# Helices, loops and charges: a minibinder for inosine-5'-monophosphate dehydrogenase

How does a small protein cover a surface that is oily in one place and charged right beside it? Nonpolar side chains gain from being buried, while charged groups pay a price for leaving water. This site on inosine-5'-monophosphate dehydrogenase presents both to our 83-residue minibinder.

Here is the target: MRHRMVSDLMTTSVVRVRPDTGFKEIAKLLAEYDITAVPVVDDDDRPVGVVSEADLLRKEAAQLDPAGLLPVLHPKPAARAKAEAATAEGLMNSPAVTAQPQWTVVEAAQVMERHRVKRLPVVDEAGRLVGLISRADLLRVFLRGDRAIREEINGEVLLRTLGIAPDTVVVRVVDGRVTLRGTVERKSLAPVVVRLCGGVDGVVDVSAELDHRVDDTPAGAEQGTSRRSQLAS

And here is the starting binder: SLKEEIEKAKKEVRSILSEIGLSPESIKETSNEVLLYALLFSLLTDDDPGDEDLVEQIAIALKFLRRKNPKFARAYKKYKASQ

The two are predicted to dock like this:
């Protein structure tokens, strides 16, 4: 059995910058793509460093003491040097600590701990950037049990077995506890959904808030004999 | 503040790990639980004062370990009771 690898979790569409890319352009890229860091690559697309949102915030923080009261007396050389940098090369943490696609996620986490980094550019055999993996990505391995449960419920239980479109029932899974909200076509379908979800490996509880379009269940005293005698009902 | 929340969370994690006798040097196995401990140690060494996700990431790791590891869960309860 193979352990989960970096390539299973890494981002492959990686926004990257050059060493001479300016502070303002980096900030725009982080905002535009809703990301918190970018690798800095050389002419051969090989990572030489990483610039993070935190690196940019350190530049801003150095500028927030314009009076220079206490920091002037005790300058923070590393923070000040990064704040004065105008380009990725001056802002980045270097050298780049990298990973490879075939590493296990445990290996990646241990490298992150040892080198005190929370993101690793992923490189091929030639050292060229092929991905990016973060500590947050690795933490999602533990949510993958819940994510895998949710994916199985949506794909196998709801769609393939019951023919229920993905958007008609919202599935949430937290620590193996399944919550279902939405509308099913028939009332009799609701308990079937609950029962099938409860059979998925890792599910410990199912809570349902399901409405229906059609009540297809027998009404009232459904013993099968009394409807004729309940004409007044 | 964010900085104070981060330090409070880190102090909690350090206390729990010390109570159960784990350190980075004692982790030699490759399993999902070992991954989570490696991530916790990485979180503890993160000195980024502006990391808005750090408290949440620590909370995720603590929640999972409390669920999966009874020794960890007991140490967590003991620490919270002492606060």
């Amino acid at each position: 059995m193979r352990h989960r690898m970096v390539s299973d979790l890494m981002t492959t569409s990686v926004v990257r910058v050059r060493p001479d890319t300016g502070f303002k352009e980096i900030a725009k890229l982080l905002a535009e793509y809703d990301i918190t860091a970018v690798p800095v690559v050389d002419d051969d697309d090989r990572p030489v460093g990483v610039v993070s949102e935190a690196d940019l915030l350190r530049k801003e923080a150095a500028q927030l003491d314009p009076a220079g009261l206490l920091p002037v007396l005790h300058p923070k050389p590393a923070a000040r040097a990064k704040a004065e940098a105008a380009t990725a090369e001056g802002l980045m943490n270097s050298p780049a600590v990298t990973a490879q696609p075939q590493w296990t996620v445990v290996e990646a986490a241990q490298v992150m701990e040892r080198h005190r980094v929370k993101r690793l550019p992923v490189v091929d055999e030639a050292g060229r950037l092929v991905g990016l993996i973060s500590r947050a990505d690795l933490l999602r391995v533990f949510l993958r049990g819940d994510r895998a449960i949710r994916e199985e419920i949506n794909g196998e239980v709801l769609l393939r077995t019951l023919g229920i479109a993905p958007d008609t029932v919202v599935v949430r899974v937290v620590d193996g506890r399944v919550t279902l909200r939405g509308t099913v076509e028939r009332k009799s379908l609701a308990p079937v959904v609950v029962r099938l979800c409860g059979g998925v490996d890792g599910v410990v509880d199912v809570s349902a808030e399901l409405d229906h379009r059609v009540d297809d269940t027998p009404a009232g005293a459904e013993q099968g004999t009394s409807r004729r005698s309940q004409l007044a009902s | 503040s964010l900085k104070e929340e981060i330090e409070k969370a880190k102090k909690e994690v350090r206390s729990i790990l010390s109570e159960i006798g784990l350190s980075p040097e004692s982790i030699k196995e490759t399993s999902n639980e070992v991954l989570l401990y490696a991530l916790l140690f990485s979180l503890l060494t993160d000195d980024d004062p502006g990391d808005e996700d750090l408290v949440e990431q620590i909370a995720i790791a603590l929640k999972f370990l409390r669920r999966k590891n009874p020794k960890f869960a007991r140490a967590y309860k003991k620490y919270k009771a002492s606060q």

Every structure and outcome here is a computational prediction, untested by experiment.

At the start, the binder's second helix lays Leu35, Leu36 and Leu39 against a nonpolar target patch that includes Val106, Leu139 and Phe142. The following loop brings Asp46, Asp48 and Asp51 toward the target's Lys118 and Arg135, and the third helix adds further contacts. We compare each design with the parent, meaning the best design so far.

## The second helix and its neighbors

We begin with T45P and Q57E, and the modelled interaction gets much weaker. In the parent, binder Thr45 rests against target Arg116, while binder Gln57 hydrogen-bonds to target Arg135. The variant cannot be placed reliably on the target. Proline may distort the end of the helix, but we cannot separate its effect from that of the new charge.

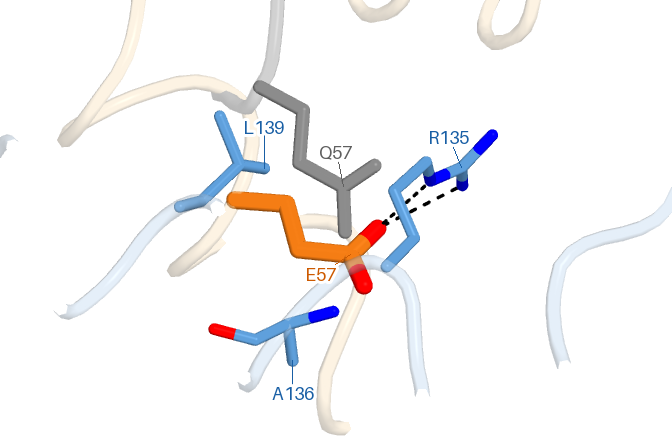
Q57E near target Arg135, Ala136 and Leu139, with the old side chain gray, the new one orange and target residues blue. These views use one predicted model apiece and draw its polar contacts as dashes; the discussion ignores those that don't recur across predictions.

Next comes L36A, which scores above the parent. Alanine still touches target Phe142, as leucine does. Elsewhere, binder Thr30 gains a hydrogen bond to target His3, and binder Ala38 eases away from target Ala109. The smaller side chain may let the helix settle differently. We carry L36A forward.

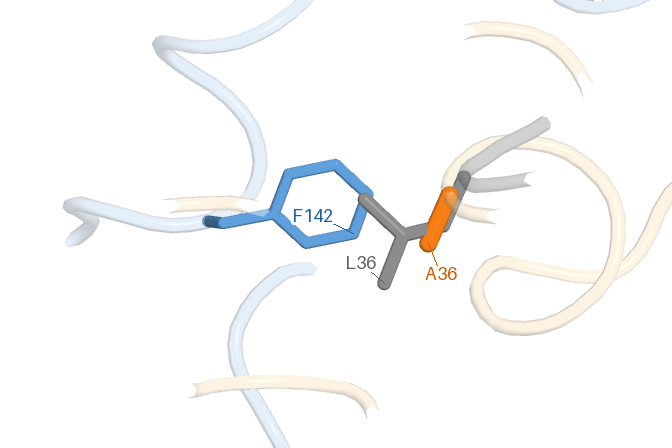
L36A beside target Phe142, with the old binder superimposed on the new pose.

With D46K, the design falls far below the parent. The binder's Asp46 forms salt bridges with target Lys118 and Arg135, and with lysine there, no dependable arrangement of the complex emerges. This mutation stands alone, and the likely explanation is that it replaces attraction with repulsion between positive charges.

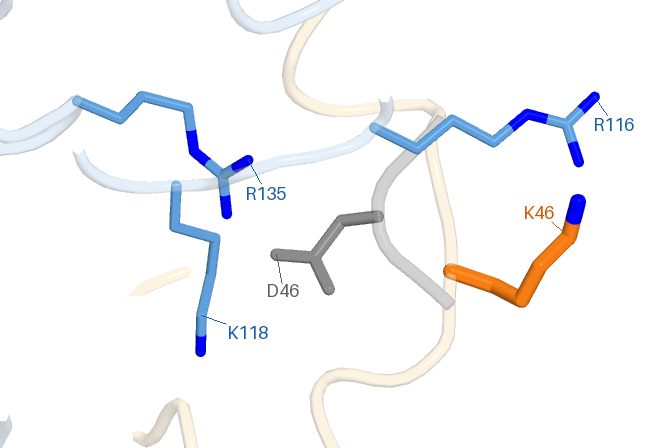
D46K with target Arg116, Lys118 and Arg135.

Now take L35N with A36S: the modelled interaction becomes much weaker. Binder Leu35 spans target Val105, Val106 and Phe142, whereas asparagine reaches only Val106. Serine at binder position 36 just grazes Phe142, and the binder's Thr30 loses its side-chain hydrogen bond to target His3. Polar groups probably make a poor cover for side chains that offer no hydrogen bonds in return.

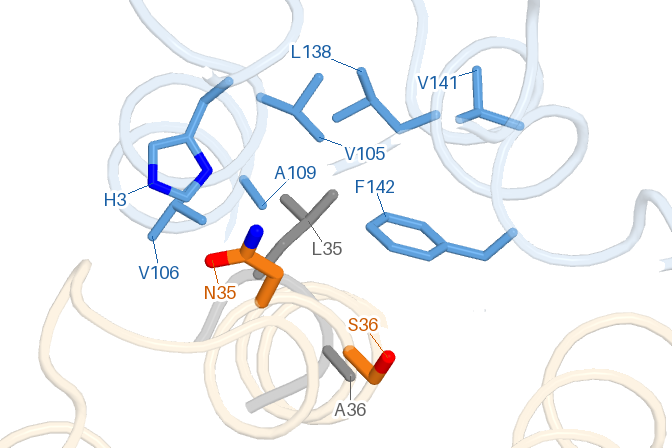
L35N and A36S at the target patch containing Val105, Val106 and Phe142.

Pairing L35A with L39R also scores far below the parent. Binder Leu39 normally nestles among target Ala109, Leu138, Leu139 and Phe142. The variant has no trustworthy placement, so we can only infer the trouble: arginine brings a charge into nonpolar surroundings, while alanine shortens the neighboring hydrophobic contact.

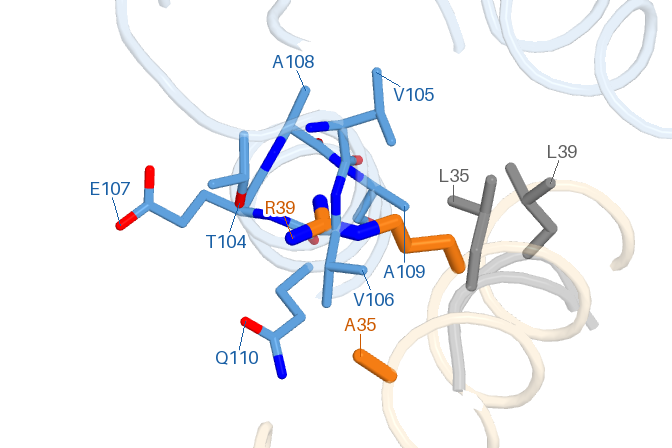
L35A and L39R superimposed on the parent's pose, near target Val105, Val106 and Ala109.

## The flanking loops and the helical faces

F41H and D48F together weaken the modelled interaction. Histidine keeps the phenylalanine's contact with target Glu113. In the binder's loop, position 48 trades a salt bridge with target Lys118 for nonpolar contact with target Ala54 and Leu57. Binder Thr30 also loses a hydrogen bond to target His3. Perhaps the new packing does not repay the polar losses.

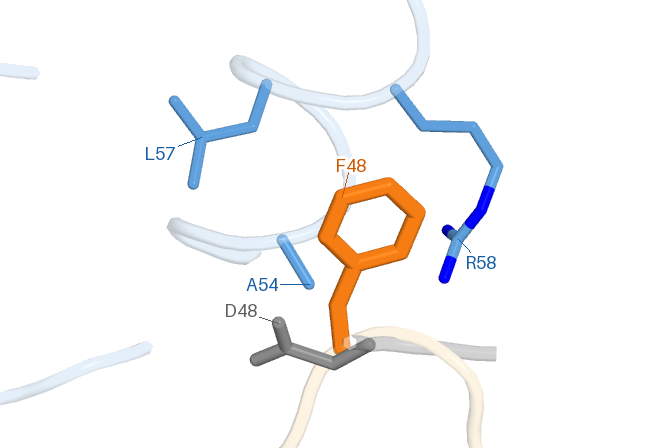
D48F near target Ala54, Leu57 and Arg58, with the old binder overlaid on the new pose.

What about T30Q with A61F? This design scores below the parent. Glutamine stays against target His3 and reaches Thr104 and Val106, while phenylalanine, on the binder's third helix, meets target Leu139 and Phe142. But binder Leu39 loses touch with Leu139, and binder Gln57 loses its hydrogen bond to target Arg135. Added bulk may be displacing useful contacts.

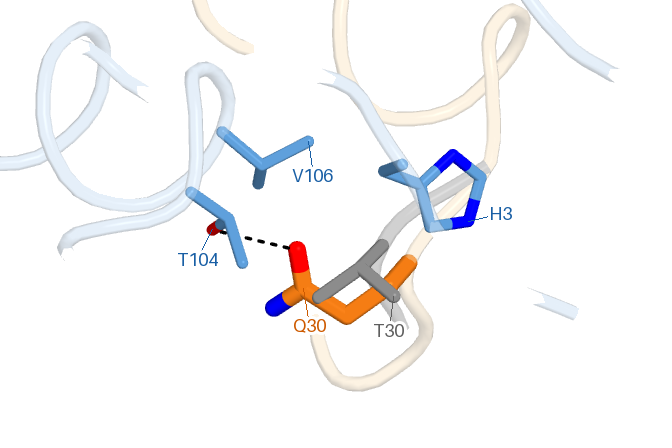
T30Q alongside target His3, Thr104 and Val106.

The combination of L39A and L43F makes the modelled interaction far weaker. In the parent, Leu39 sits in the target's nonpolar patch and Leu43 lies against target Arg135. The variant finds no convincing position. Alanine could leave a cavity, and the aromatic ring could crowd the arginine, though neither effect is isolated here.

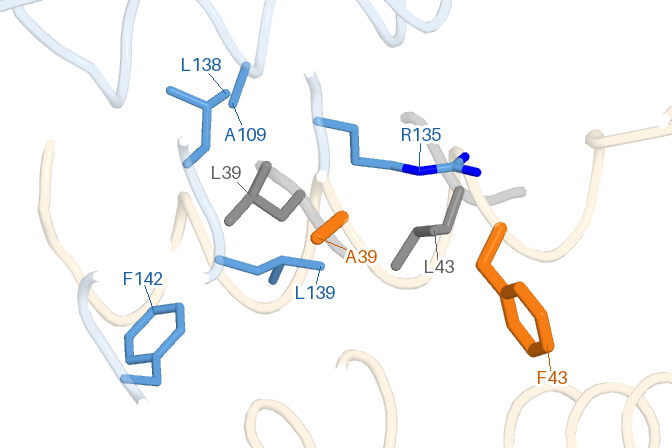
L39A and L43F among target Ala109, Arg135, Leu138, Leu139 and Phe142.

## Around the target's Lys118 and Arg135

D47P with Q57E lands far below the parent. Glutamate turns the glutamine's hydrogen bond with target Arg135 into a salt bridge, which sounds attractive. Yet proline removes binder Asp47's salt bridge to target Arg116, and neighboring binder Asp46 loses its own to target Lys118. Proline may reshape the loop. Both designs containing Q57E also introduce a proline, so the glutamate's own effect remains uncertain.

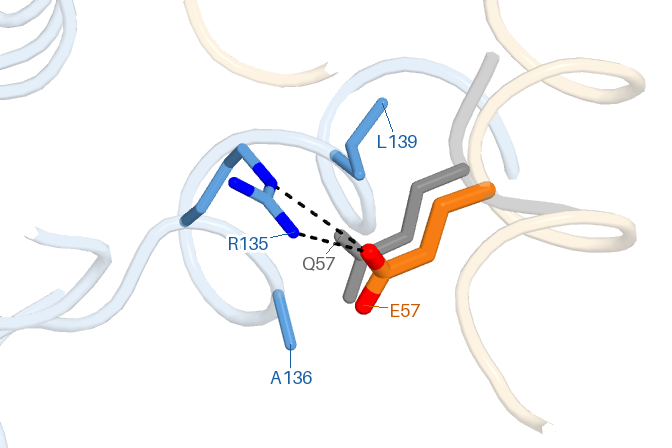
Q57E beside target Arg135, Ala136 and Leu139.

When D46S accompanies Q57H, the modelled interaction weakens sharply. Histidine preserves the hydrogen bond to target Arg135 and touches Ala136 and Leu139. Serine, however, makes no lasting contact where aspartate pairs with target Lys118 and Arg135, and binder Ser42 loses a hydrogen bond to that arginine. Together with D46K, this suggests that the negative charge at binder position 46 matters.

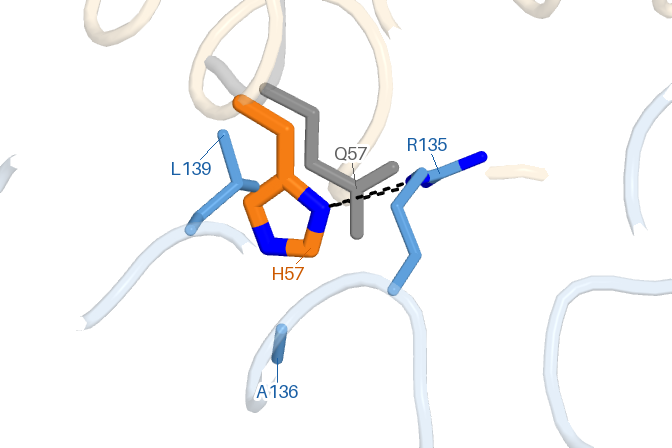
Q57H with target Arg135, Ala136 and Leu139, the old binder aligned to the new pose.

S42H plus K68L scores below the parent. The binder's small Ser42 hydrogen-bonds to target Arg135. Histidine instead bonds to the target backbone at Met112 and Val117 and presses against Lys118 and Arg135, possibly disturbing the charged cluster. At binder position 68, leucine keeps lysine's contact with target Val204 but removes a charge, which could also contribute.

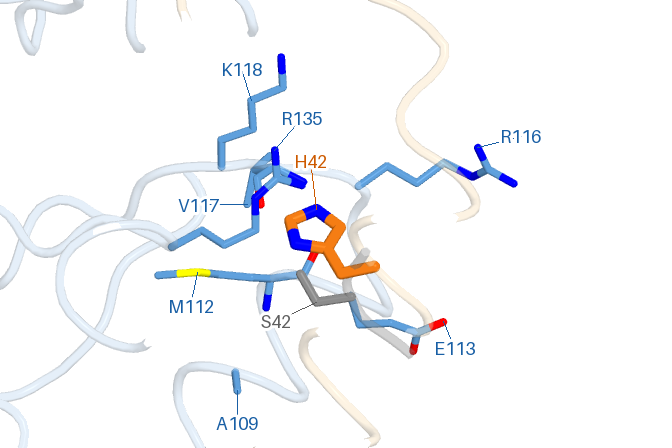
S42H surrounded by target residues including Met112, Val117, Lys118 and Arg135.

For D51V with R67F, we see a much weaker modelled interaction. In the parent, Asp51 pairs with target Lys118 and Arg135, and Arg67, on the third helix, hydrogen-bonds to the backbone of target Asp175. Neither replacement side chain can make those bonds, which may be why the variant has no reliable docking position.

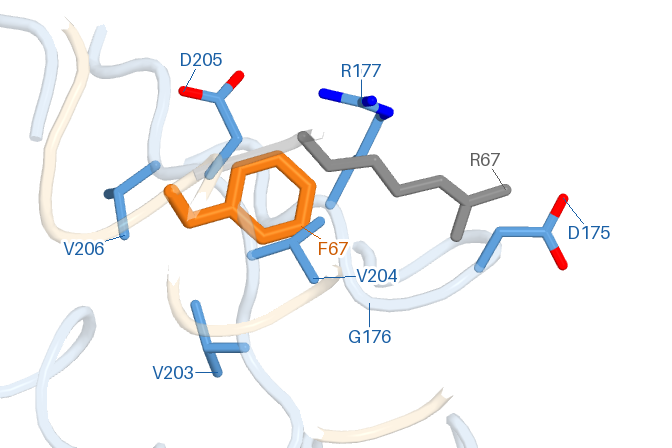
R67F superimposed on the parent's pose, near target Asp175, Arg177 and Val204.

## The rim of the interface

T30N and A38T give a design that scores above the parent. On the second helix, threonine sits against target Ala109 and Gln110, which alanine only brushes. Asparagine gives up the binder loop's contacts with target His3. Elsewhere, binder Lys68 gains a salt bridge to target Asp201, and binder Gln57 loses its bond to target Arg135. Fuller packing at position 38 is a plausible benefit, but the credit belongs to the pair. Both join L36A in the parent.

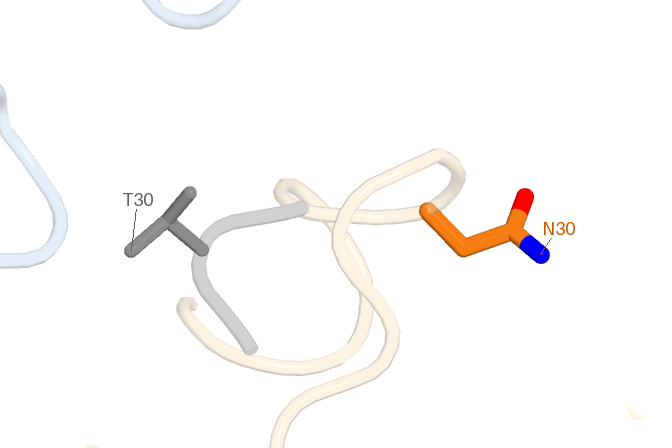
T30N, with the old binder overlaid on the new pose.

L54V with R67K leaves the modelled interaction essentially unchanged. Either side chain at binder position 54 only skims target Arg135. Lysine loses the salt bridge that binder Arg67 now makes with target Asp201. Other contacts shuffle: binder Asp48 gains a salt bridge to target Lys118, while binder Glu52 loses one to target Arg135. These changes may cancel, and we keep the parent.

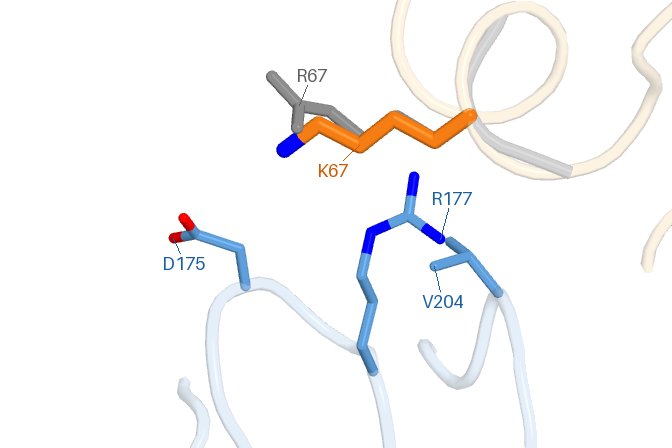
R67K near target Asp175, Arg177 and Val204, with the old binder aligned to the new pose.

With V34S and T45A, the modelled interaction gets stronger. Serine, early in the second helix, settles against target Val106, which valine hardly reaches. At the helix's other end, alanine retains threonine's contact with target Arg116. Binder Asp48 and Asp51 gain salt bridges to target Lys118 and Arg135 respectively, while those from binder Asp48 to target Arg58 and binder Glu52 to target Arg135 disappear. The smaller side chains may together allow a better seating, and we keep both.

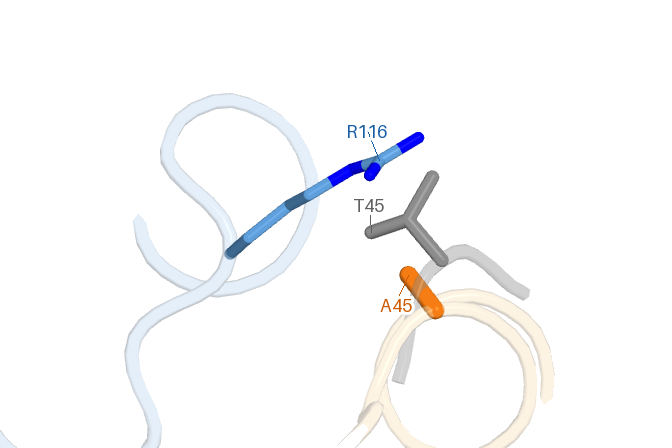
T45A next to target Arg116.

## The interface as a whole

That design is the best overall. It carries T30N, V34S, L36A, A38T and T45A, and its modelled interaction is far stronger than the starting binder's, with a confidently predicted interface.

Here is its sequence: SLKEEIEKAKKEVRSILSEIGLSPESIKENSNESLAYTLLFSLLADDDPGDEDLVEQIAIALKFLRRKNPKFARAYKKYKASQ

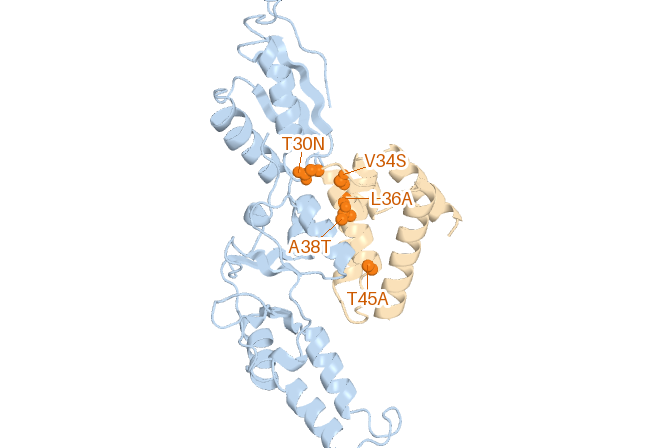
The final complex, with the target pale blue, the binder pale orange and side chains that differ from the start as orange spheres.

So what does this target want? The predictions favor a hydrophobic center, with binder Leu35 and Leu39 covering the target patch around Val106, Ala109, Leu139 and Phe142. Binder Ile60 and Phe64 extend that cover from the third helix. Beside it, they favor an acidic binder loop, with Asp46, Asp48 and Asp51 facing target Lys118 and Arg135, assisted by a small hydrogen-bonding serine at binder position 42. Among those charges, the evidence is clearest for Asp46.

Around these anchors, the predictions favor modest side chains on the binder: alanine at 36 and, on the evidence of paired mutations, serine at 34, threonine at 38 and alanine at 45. They disfavor designs that shrink the central leucines or make them polar, strip negative charge from the loop, or put proline near its beginning. Extra bulk deserves caution too, because a side chain can gain contacts of its own while the modelled interaction as a whole gets weaker.